# Side-chain replacements in a minibinder against a bacterial ParB/Sulfiredoxin domain-containing protein

The target, a bacterial ParB/Sulfiredoxin domain-containing protein or one domain of it: MPVIDLAWHLDLPFWANGGKPFKVRPSAVAADRSRYPAQWERTMAADLRFALHARTRSTGQVVILDGIHRLLKASILGWPTVNVRLLTEADLDDIAIAAPR

The starting 73-residue minibinder: QYFTGEELKAAFLIIEKAWELLIENPDPEDADEIAEKVREYAASLGVDFPEDKELAEVFDEVDPTAEYLQSLQ

A model of the two together, with the target as the first chain:
């Protein structure tokens, strides 16, 4: 799947800062690795052999559920594509959840 | 700790909701509002995140499950 079709995820503040969620854009980590050393280290440790996991919403939009560090690494390395597994509704049901009380 | 298969679907639905909210409001100055809406959604699934630290861990722990999900192919 083309990285450019997924790159919009990297420009939203998905990652935490100081324990507060939704503060840091993954693209900011790539732009200033010294400011975000833990996220940079985790990004560079990401294993691009494993497919990202995504779901196609009813709008047709593909949303990444697992693999933002892999996507950022692929973007930094200049990869044109990444491997993506699209999870169906049946796949989500097969994962099985017990709702916490 | 990694999510079990029993909790991983809930985590994926919560992450999908977070992306939906961030698409609508991409300003990190509104992070507290986004976090509150994500907690409300999680509660509707029966999942409670009383503190920001616990909620942030949902987004940090999903990546380590990639090997588990690949094993299901």
């Amino acid at each position: 799947m083309p990285v450019i079709d997924l790159a919009w995820h990297l420009d939203l503040p998905f990652w935490a800062n100081g324990g507060k969620p939704f503060k840091v854009r993954p693209s900011a980590v790539a732009a200033d690795r010294s400011r975000y050393p833990a996220q940079w280290e985790r990004t560079m440790a990401a294993d691009l052999r494993f497919a990202l996991h995504a779901r196609t919403r009813s709008t047709g939009q593909v949303v990444i559920l697992d693999g933002i560090h892999r996507l950022l690494k692929a973007s930094i390395l200049g990869w044109p594509t990444v491997n993506v597994r699209l999870l169906t509704e049946a796949d989500l049901d097969d994962i099985a959840i017990a709702a916490p009380r | 700790q990694y999510f079990t298969g029993e909790e991983l679907k809930a985590a994926f639905l919560i992450i999908e909701k977070a992306w939906e909210l961030l698409i609508e409001n991409p300003d990190p100055e509104d992070a507290d509002e986004i976090a509150e809406k994500v907690r409300e959604y999680a509660a509707s699934l029966g999942v409670d995140f009383p503190e920001d630290k616990e909620l942030a861990e949902v987004f940090d722990e999903v990546d380590p499950t990639a090997e588990y999900l690949q094993s299901l192919q």

The binder's first helix lay along a largely hydrophobic target surface that included Leu12, Phe14, Leu65 and Leu92. Its second and third helices met the target loop carrying Pro21 and Phe22, and the third continued past target Asp66 toward Phe50. The structures and binding effects here were all computed, so they are plausible estimates rather than measurements.

Each candidate was made from, and compared with, the best design so far, called the parent sequence.

## 1. p.Ile23Glu

Binder Ile23, late in the first helix, rested against target Trp8. The replacement p.Ile23Glu was worth a look because adding a charge hardly moved predicted binding. Glutamate kept that contact and formed a salt bridge with target Arg57, perhaps only repaying the cost of desolvating its charge. It was not kept.

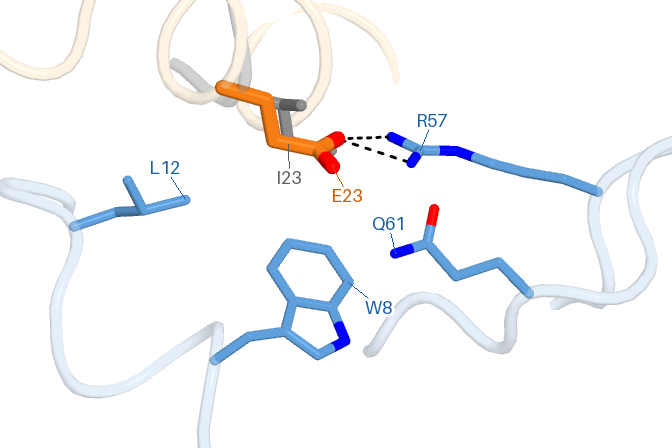
The p.Ile23Glu site, with the old side chain gray, the new one orange, and target Trp8, Leu12, Arg57 and Gln61 blue. Here and below, any dashes link polar atoms that lie close in one sampled model; the description keeps to bonds found in a majority of the models.

## 2. p.Ala31Ser

Binder Ala31, in the second helix, touched target Phe22 and Lys23. With p.Ala31Ser, modelled binding stayed about level. Serine added a hydrogen bond to target Lys23, but binder Pro28 and Leu55 lost some packing, which may have offset it. Alanine stayed.

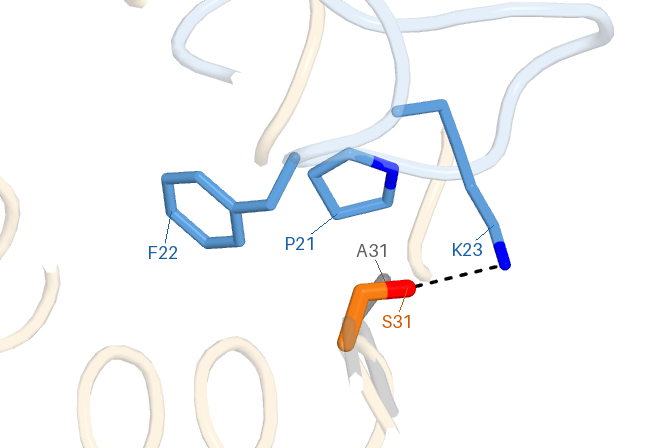
The p.Ala31Ser replacement beside target Pro21, Phe22 and Lys23.

## 3. p.Glu7Asp and p.Ile34Asn

Binder Glu7, in the first helix, had no steady partner on the target, while Ile34, in the second, leaned on target Phe22. Computationally, the binder carrying p.Glu7Asp and p.Ile34Asn bound comparably to the parent sequence. Asparagine still reached the ring, suggesting some tolerance for polarity there. Neither replacement was retained.

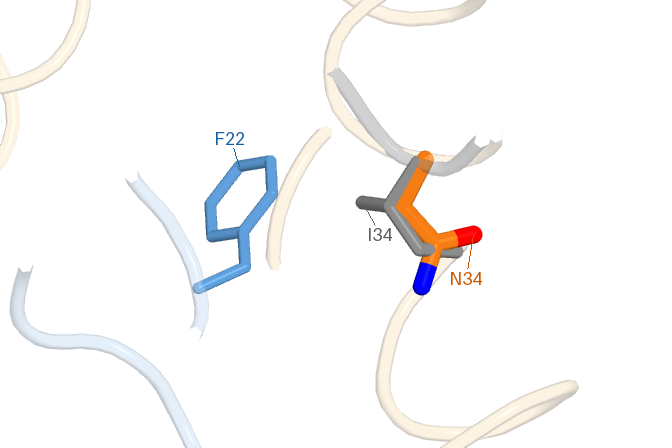
The p.Ile34Asn replacement beside target Phe22.

## 4. p.Ala56Val

Binder Ala56, in the third helix, sat against target Pro21. The replacement p.Ala56Val deserved attention because it improved predicted binding. Valine touched both Pro21 and Ala16 of the target, so its extra methyl groups probably filled spare room beside this loop. Binder Phe12 also gained contact with target His53. This candidate became the parent sequence.

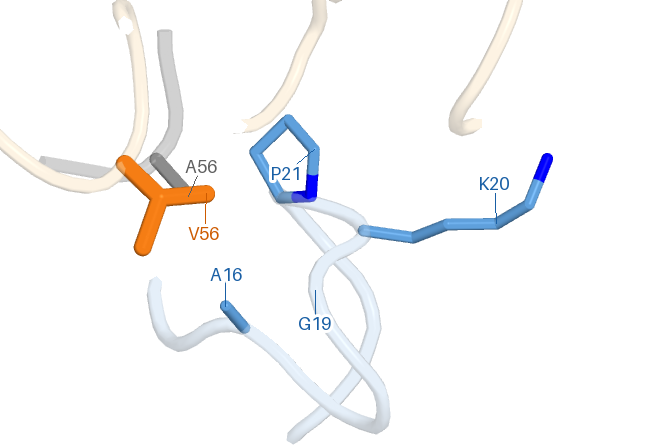
The p.Ala56Val site with target Ala16, Gly19, Lys20 and Pro21.

## 5. p.Ile15Val

Binder Ile15, midway along the first helix, contacted target Phe14 and Leu65. When p.Ile15Val shortened it, computed binding stayed put. Valine reached both partners, so the missing carbon seemed dispensable. The parent sequence was unchanged.

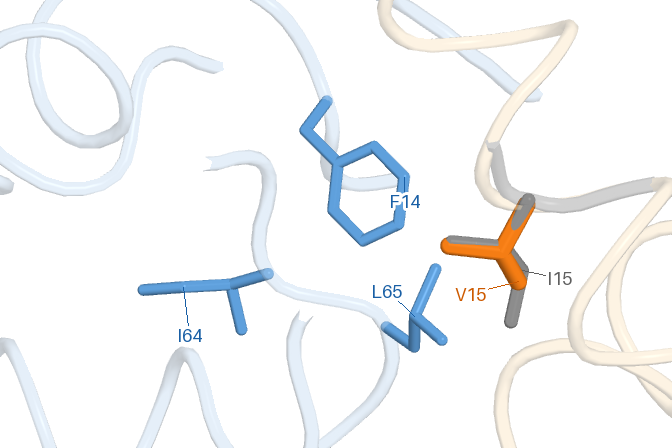
The p.Ile15Val site with target Phe14, Ile64 and Leu65.

## 6. p.Ile15Val and p.Trp19Phe

The same shortening was next paired with p.Trp19Phe, one helical turn away. Binder Trp19 lay among target His9, Leu12, Phe14, Val63 and Ile68, and hydrogen-bonded to the backbone of target Ile64. In the prediction, this candidate compared favorably with the parent sequence.

Phenylalanine gave up the hydrogen bond but kept the same packing partners, as did valine. Since p.Ile15Val alone had been neutral, the smaller ring probably fitted this pocket better, either by itself or together with valine. Both replacements were carried forward.

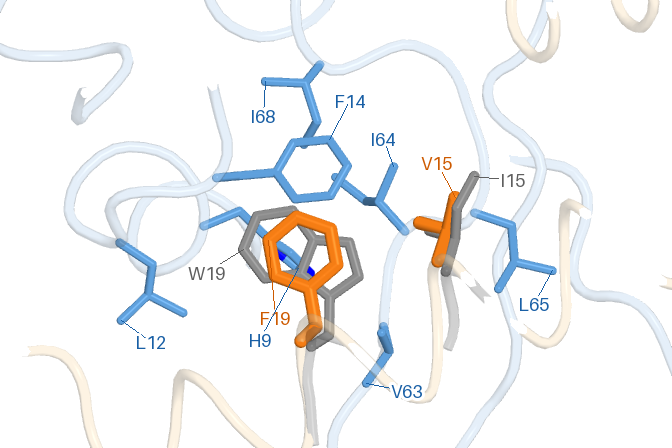
The p.Trp19Phe and p.Ile15Val replacements among target His9, Leu12, Phe14, Val63, Ile64, Leu65 and Ile68.

## 7. p.Asp52Pro

Binder Asp52, early in the third helix, now made no steady target contact. The replacement p.Asp52Pro was notable because it severely impaired predicted binding. Proline only grazed target Gly19, and binder Glu6 lost its packing against target Ala96. These small changes hardly explained the drop, though proline may have strained the local backbone. Aspartate stayed.

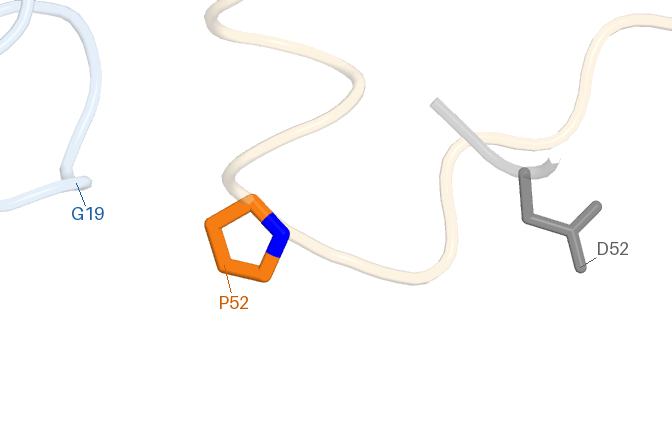
The p.Asp52Pro site near target Gly19, with the old binder superimposed on the new pose.

## 8. p.Phe59Ile and p.Glu67Tyr

In the binder's third helix, Phe59 met target Phe14 and Phe22, while Glu67 touched target Phe50 and formed a salt bridge with target Arg70. With p.Phe59Ile and p.Glu67Tyr, modelled binding fell sharply.

Isoleucine kept both aromatic partners. Tyrosine kept its neighbors and hydrogen-bonded to the backbone of target Asp47, but the salt bridge was gone. Losing either ring-to-ring packing or the charge pair could have been responsible, and the candidate was discarded.

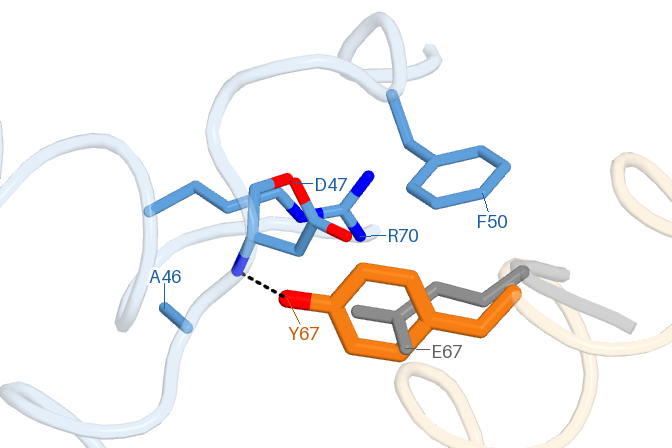
The p.Glu67Tyr site with target Ala46, Asp47, Phe50 and Arg70.

## 9. p.Phe49Ile

Binder Phe49 lay in the loop before the third helix, without a stable target contact. Computationally, the binder carrying p.Phe49Ile bound better than the parent sequence.

Isoleucine made no steady contact either. However, binder Asp52 gained a salt bridge to target Lys20 and contact with target Pro21, and the backbone of binder Pro28 hydrogen-bonded to target Lys23. The benefit was presumably indirect, perhaps through repacking within the binder. This became the parent sequence.

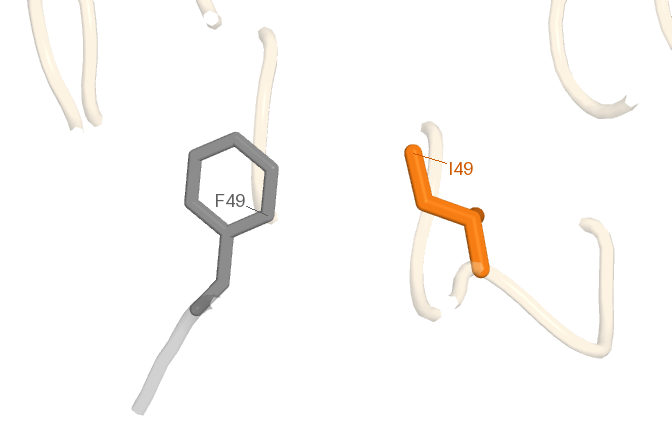
The p.Phe49Ile site, with the old binder superimposed on the new pose and no target residue near enough to draw.

## 10. p.Glu6Trp and p.Ile34Tyr

Binder Glu6, early in the first helix, touched target Ala96, and binder Ile34 touched target Phe22. The pair p.Glu6Trp and p.Ile34Tyr merited a look because it weakened predicted binding. Tryptophan lost the old contact and merely brushed target Ala99, while tyrosine stayed against target Phe22. Either large ring may have fitted poorly, and neither was kept.

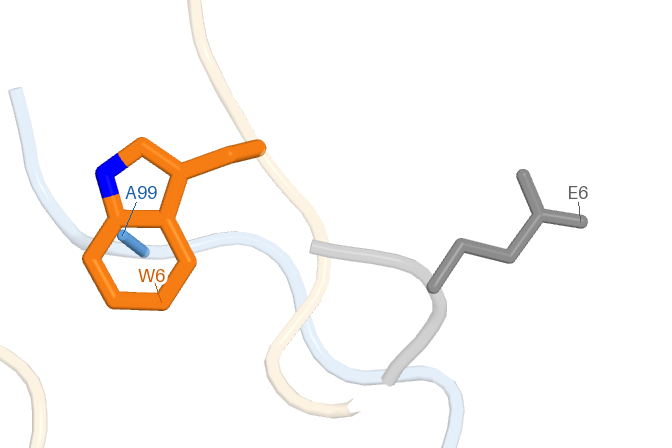
The p.Glu6Trp site near target Ala99, with the old binder superimposed on the new pose.

## 11. p.Phe19Trp and p.Lys53Tyr

Binder Phe19 occupied the pocket around target Leu12 and Val63, while binder Lys53, in the third helix, skimmed target Gly19. When p.Phe19Trp and p.Lys53Tyr were made together, computed binding dropped steeply.

Tryptophan recovered its hydrogen bond to target Ile64, and tyrosine scarcely reached target Pro21. The binder's first connecting loop lost hydrogen bonds to target Lys23 and Arg25. This fitted a preference for phenylalanine in the pocket, although the tyrosine could also have contributed. The parent sequence stood.

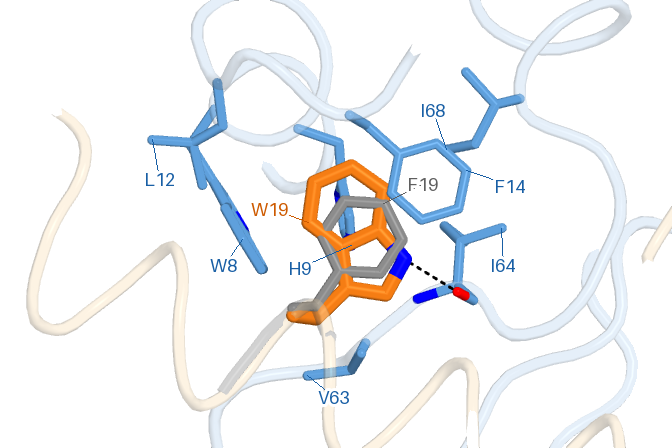
The p.Phe19Trp replacement among target Trp8, His9, Leu12, Phe14, Val63, Ile64 and Ile68.

## 12. p.Phe59Ile and p.Ser71Phe

Binder Phe59 lay against target Phe14 and Phe22, and binder Ser71, late in the same helix, only just reached target Phe50. In the model, the candidate carrying p.Phe59Ile and p.Ser71Phe compared unfavorably with the parent sequence and was dropped.

Isoleucine retained both partners and the new phenylalanine settled against target Phe50, so the contacts offered no clear cause. Both candidates containing p.Phe59Ile had now fared worse, which cast suspicion on it without isolating it.

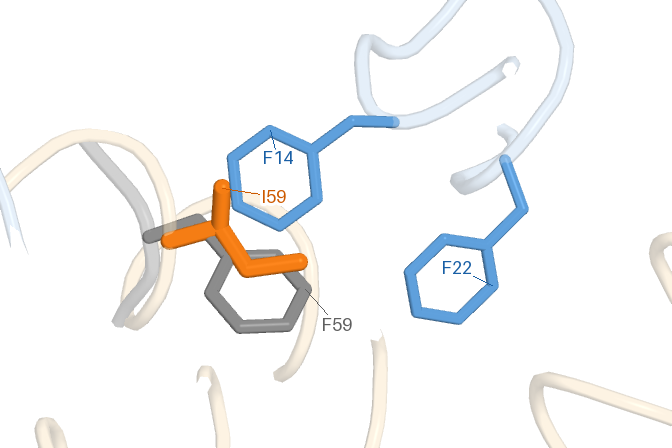
The p.Phe59Ile replacement beside target Phe14 and Phe22.

## 13. p.Gln70Glu and p.Ser71Pro

Binder Gln70 nestled among target Phe50, Ala51, His53 and Arg85, hydrogen-bonding to the Ala51 backbone, while binder Ser71 grazed target Phe50. With p.Gln70Glu and p.Ser71Pro, predicted binding went far down.

Glutamate only brushed target Phe50 and Arg85, and proline scarcely met the latter. Glutamate lacks glutamine's hydrogen-bond donor and proline disrupts helices, so either could have loosened this end of the interface. Both were rejected.

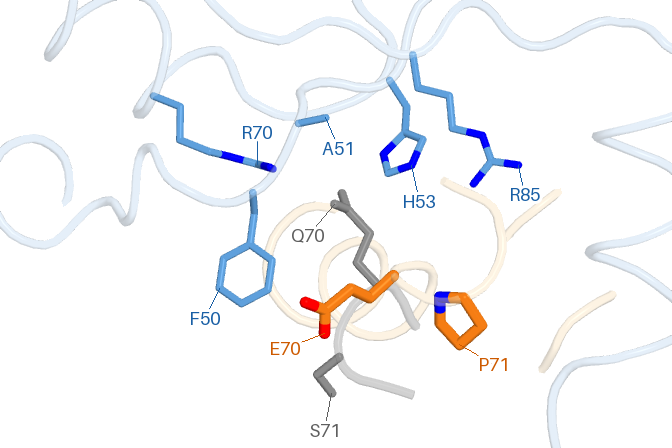
The p.Gln70Glu and p.Ser71Pro sites with target Phe50, Ala51, His53, Arg70 and Arg85.

## 14. p.Phe12Leu and p.Glu67Ala

Binder Phe12 projected from the first helix toward target His53, Leu65, Asp66, Leu87 and Leu92, while binder Glu67 engaged target Phe50 and Arg70. The pair p.Phe12Leu and p.Glu67Ala sent modelled binding down and was not kept.

Leucine reached only target Leu65 and Asp66, and alanine kept target Phe50 but lost the salt bridge. An underfilled pocket, the missing charge pair or both could have explained it.

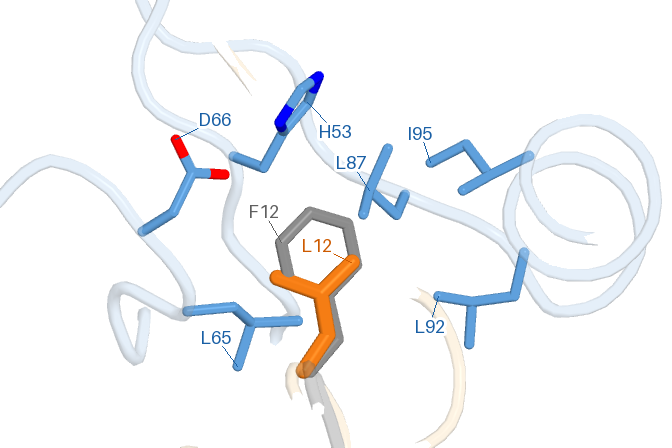
The p.Phe12Leu replacement among target His53, Leu65, Asp66, Leu87, Leu92 and Ile95.

## 15. p.Phe12Arg

Here p.Phe12Arg alone replaced the binder's ring in that leucine-lined pocket. Computationally, the candidate bound far less well than the parent sequence.

Arginine touched the leucines, formed a salt bridge with target Asp66, and hydrogen-bonded to target His53 and the backbones of target Leu92 and Asp94. These polar contacts apparently could not repay the loss of the ring and the burial of a charge. Phenylalanine stayed.

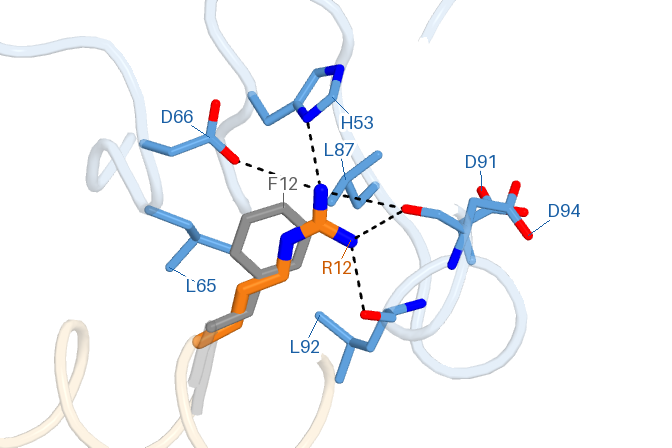
The p.Phe12Arg replacement among target His53, Leu65, Asp66, Leu87, Leu92 and Asp94.

## 16. p.Phe12Asp

The replacement p.Phe12Asp put a short acid where the binder's ring had met the target's leucines and Asp66. It was instructive because it greatly impaired predicted binding. Aspartate touched only target Leu65, and the binder shifted on the target. It probably left the pocket underfilled while bringing a like charge near target Asp66. The candidate was set aside.

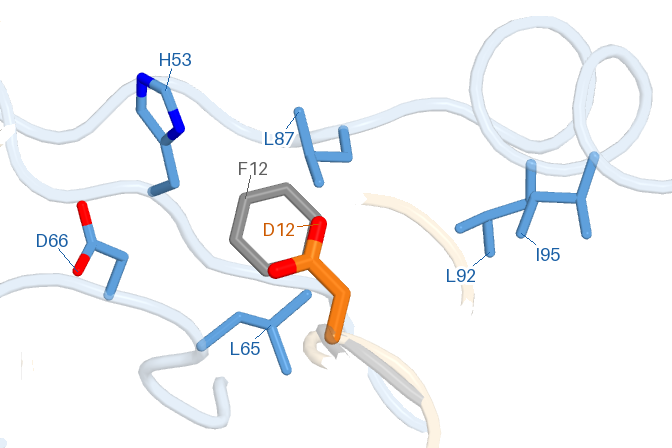
The p.Phe12Asp site with target His53, Leu65, Asp66, Leu87, Leu92 and Ile95.

## 17. p.Glu16Arg

Binder Glu16, in the first helix, touched target Leu65 and formed a salt bridge with target Arg55. When p.Glu16Arg reversed its charge, computed binding held roughly steady. The new arginine sat near target Arg55 despite their like charges, suggesting that the bridge had contributed little, perhaps because water screened it. The replacement was not adopted.

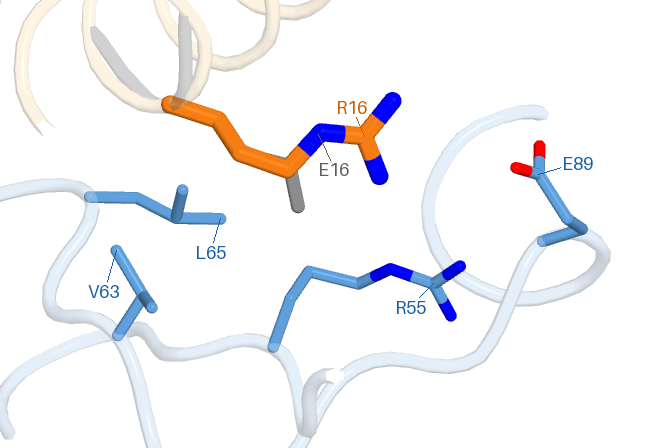
The p.Glu16Arg site with target Arg55, Val63, Leu65 and Glu89.

## 18. p.Gly5Val

Binder Gly5, near the start of the first helix, lightly touched target Ile95, Ala96, Ala98 and Pro100. In the prediction, the binder carrying p.Gly5Val bound comparably to the parent sequence. Valine found no steady partner, and binder Glu6 and Lys9 lost contact with target Ala96, so this edge seemed forgiving. Glycine stayed.

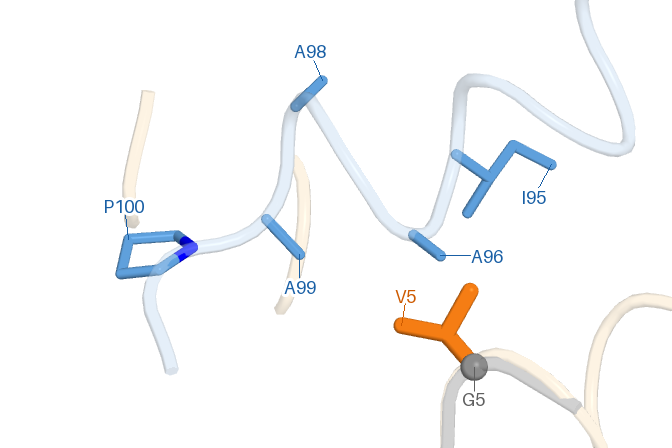
The p.Gly5Val site with target Ile95, Ala96, Ala98, Ala99 and Pro100.

## The resulting design and what the target wanted

Candidate 9 was the best overall. It carried p.Ile15Val, p.Trp19Phe, p.Phe49Ile and p.Ala56Val, had a confidently modelled interface, and was predicted to bind far better than the starting design.

Its sequence: QYFTGEELKAAFLIVEKAFELLIENPDPEDADEIAEKVREYAASLGVDIPEDKELVEVFDEVDPTAEYLQSLQ

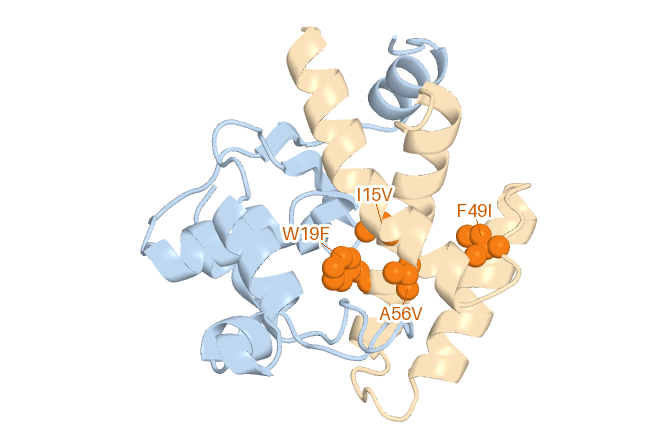
The final complex, with the target pale blue, the binder pale orange and the side chains that differ from the start as orange spheres.

The predictions favored well-fitted hydrophobic side chains over added polar contacts. The clearest case was binder Phe12, against target Leu65, Leu87 and Leu92. Further along that helix, they favored Phe19 together with Val15, beside target Phe14. At the target's Pro21 and Phe22 loop, they preferred valine to alanine at binder position 56, and probably an aromatic ring at 59. Away from the interface, isoleucine was preferred to phenylalanine at binder position 49.

Near target Phe50, the predictions supported keeping binder Glu67 for its salt bridge and Gln70 for its amide, although both were changed only in pairs. Binder positions 5, 16, 23 and 31 tolerated the replacements tried without benefit. The predictions argued against a charge at binder position 12 and proline at 52 and, less certainly, against proline at 71 and tryptophan at 19.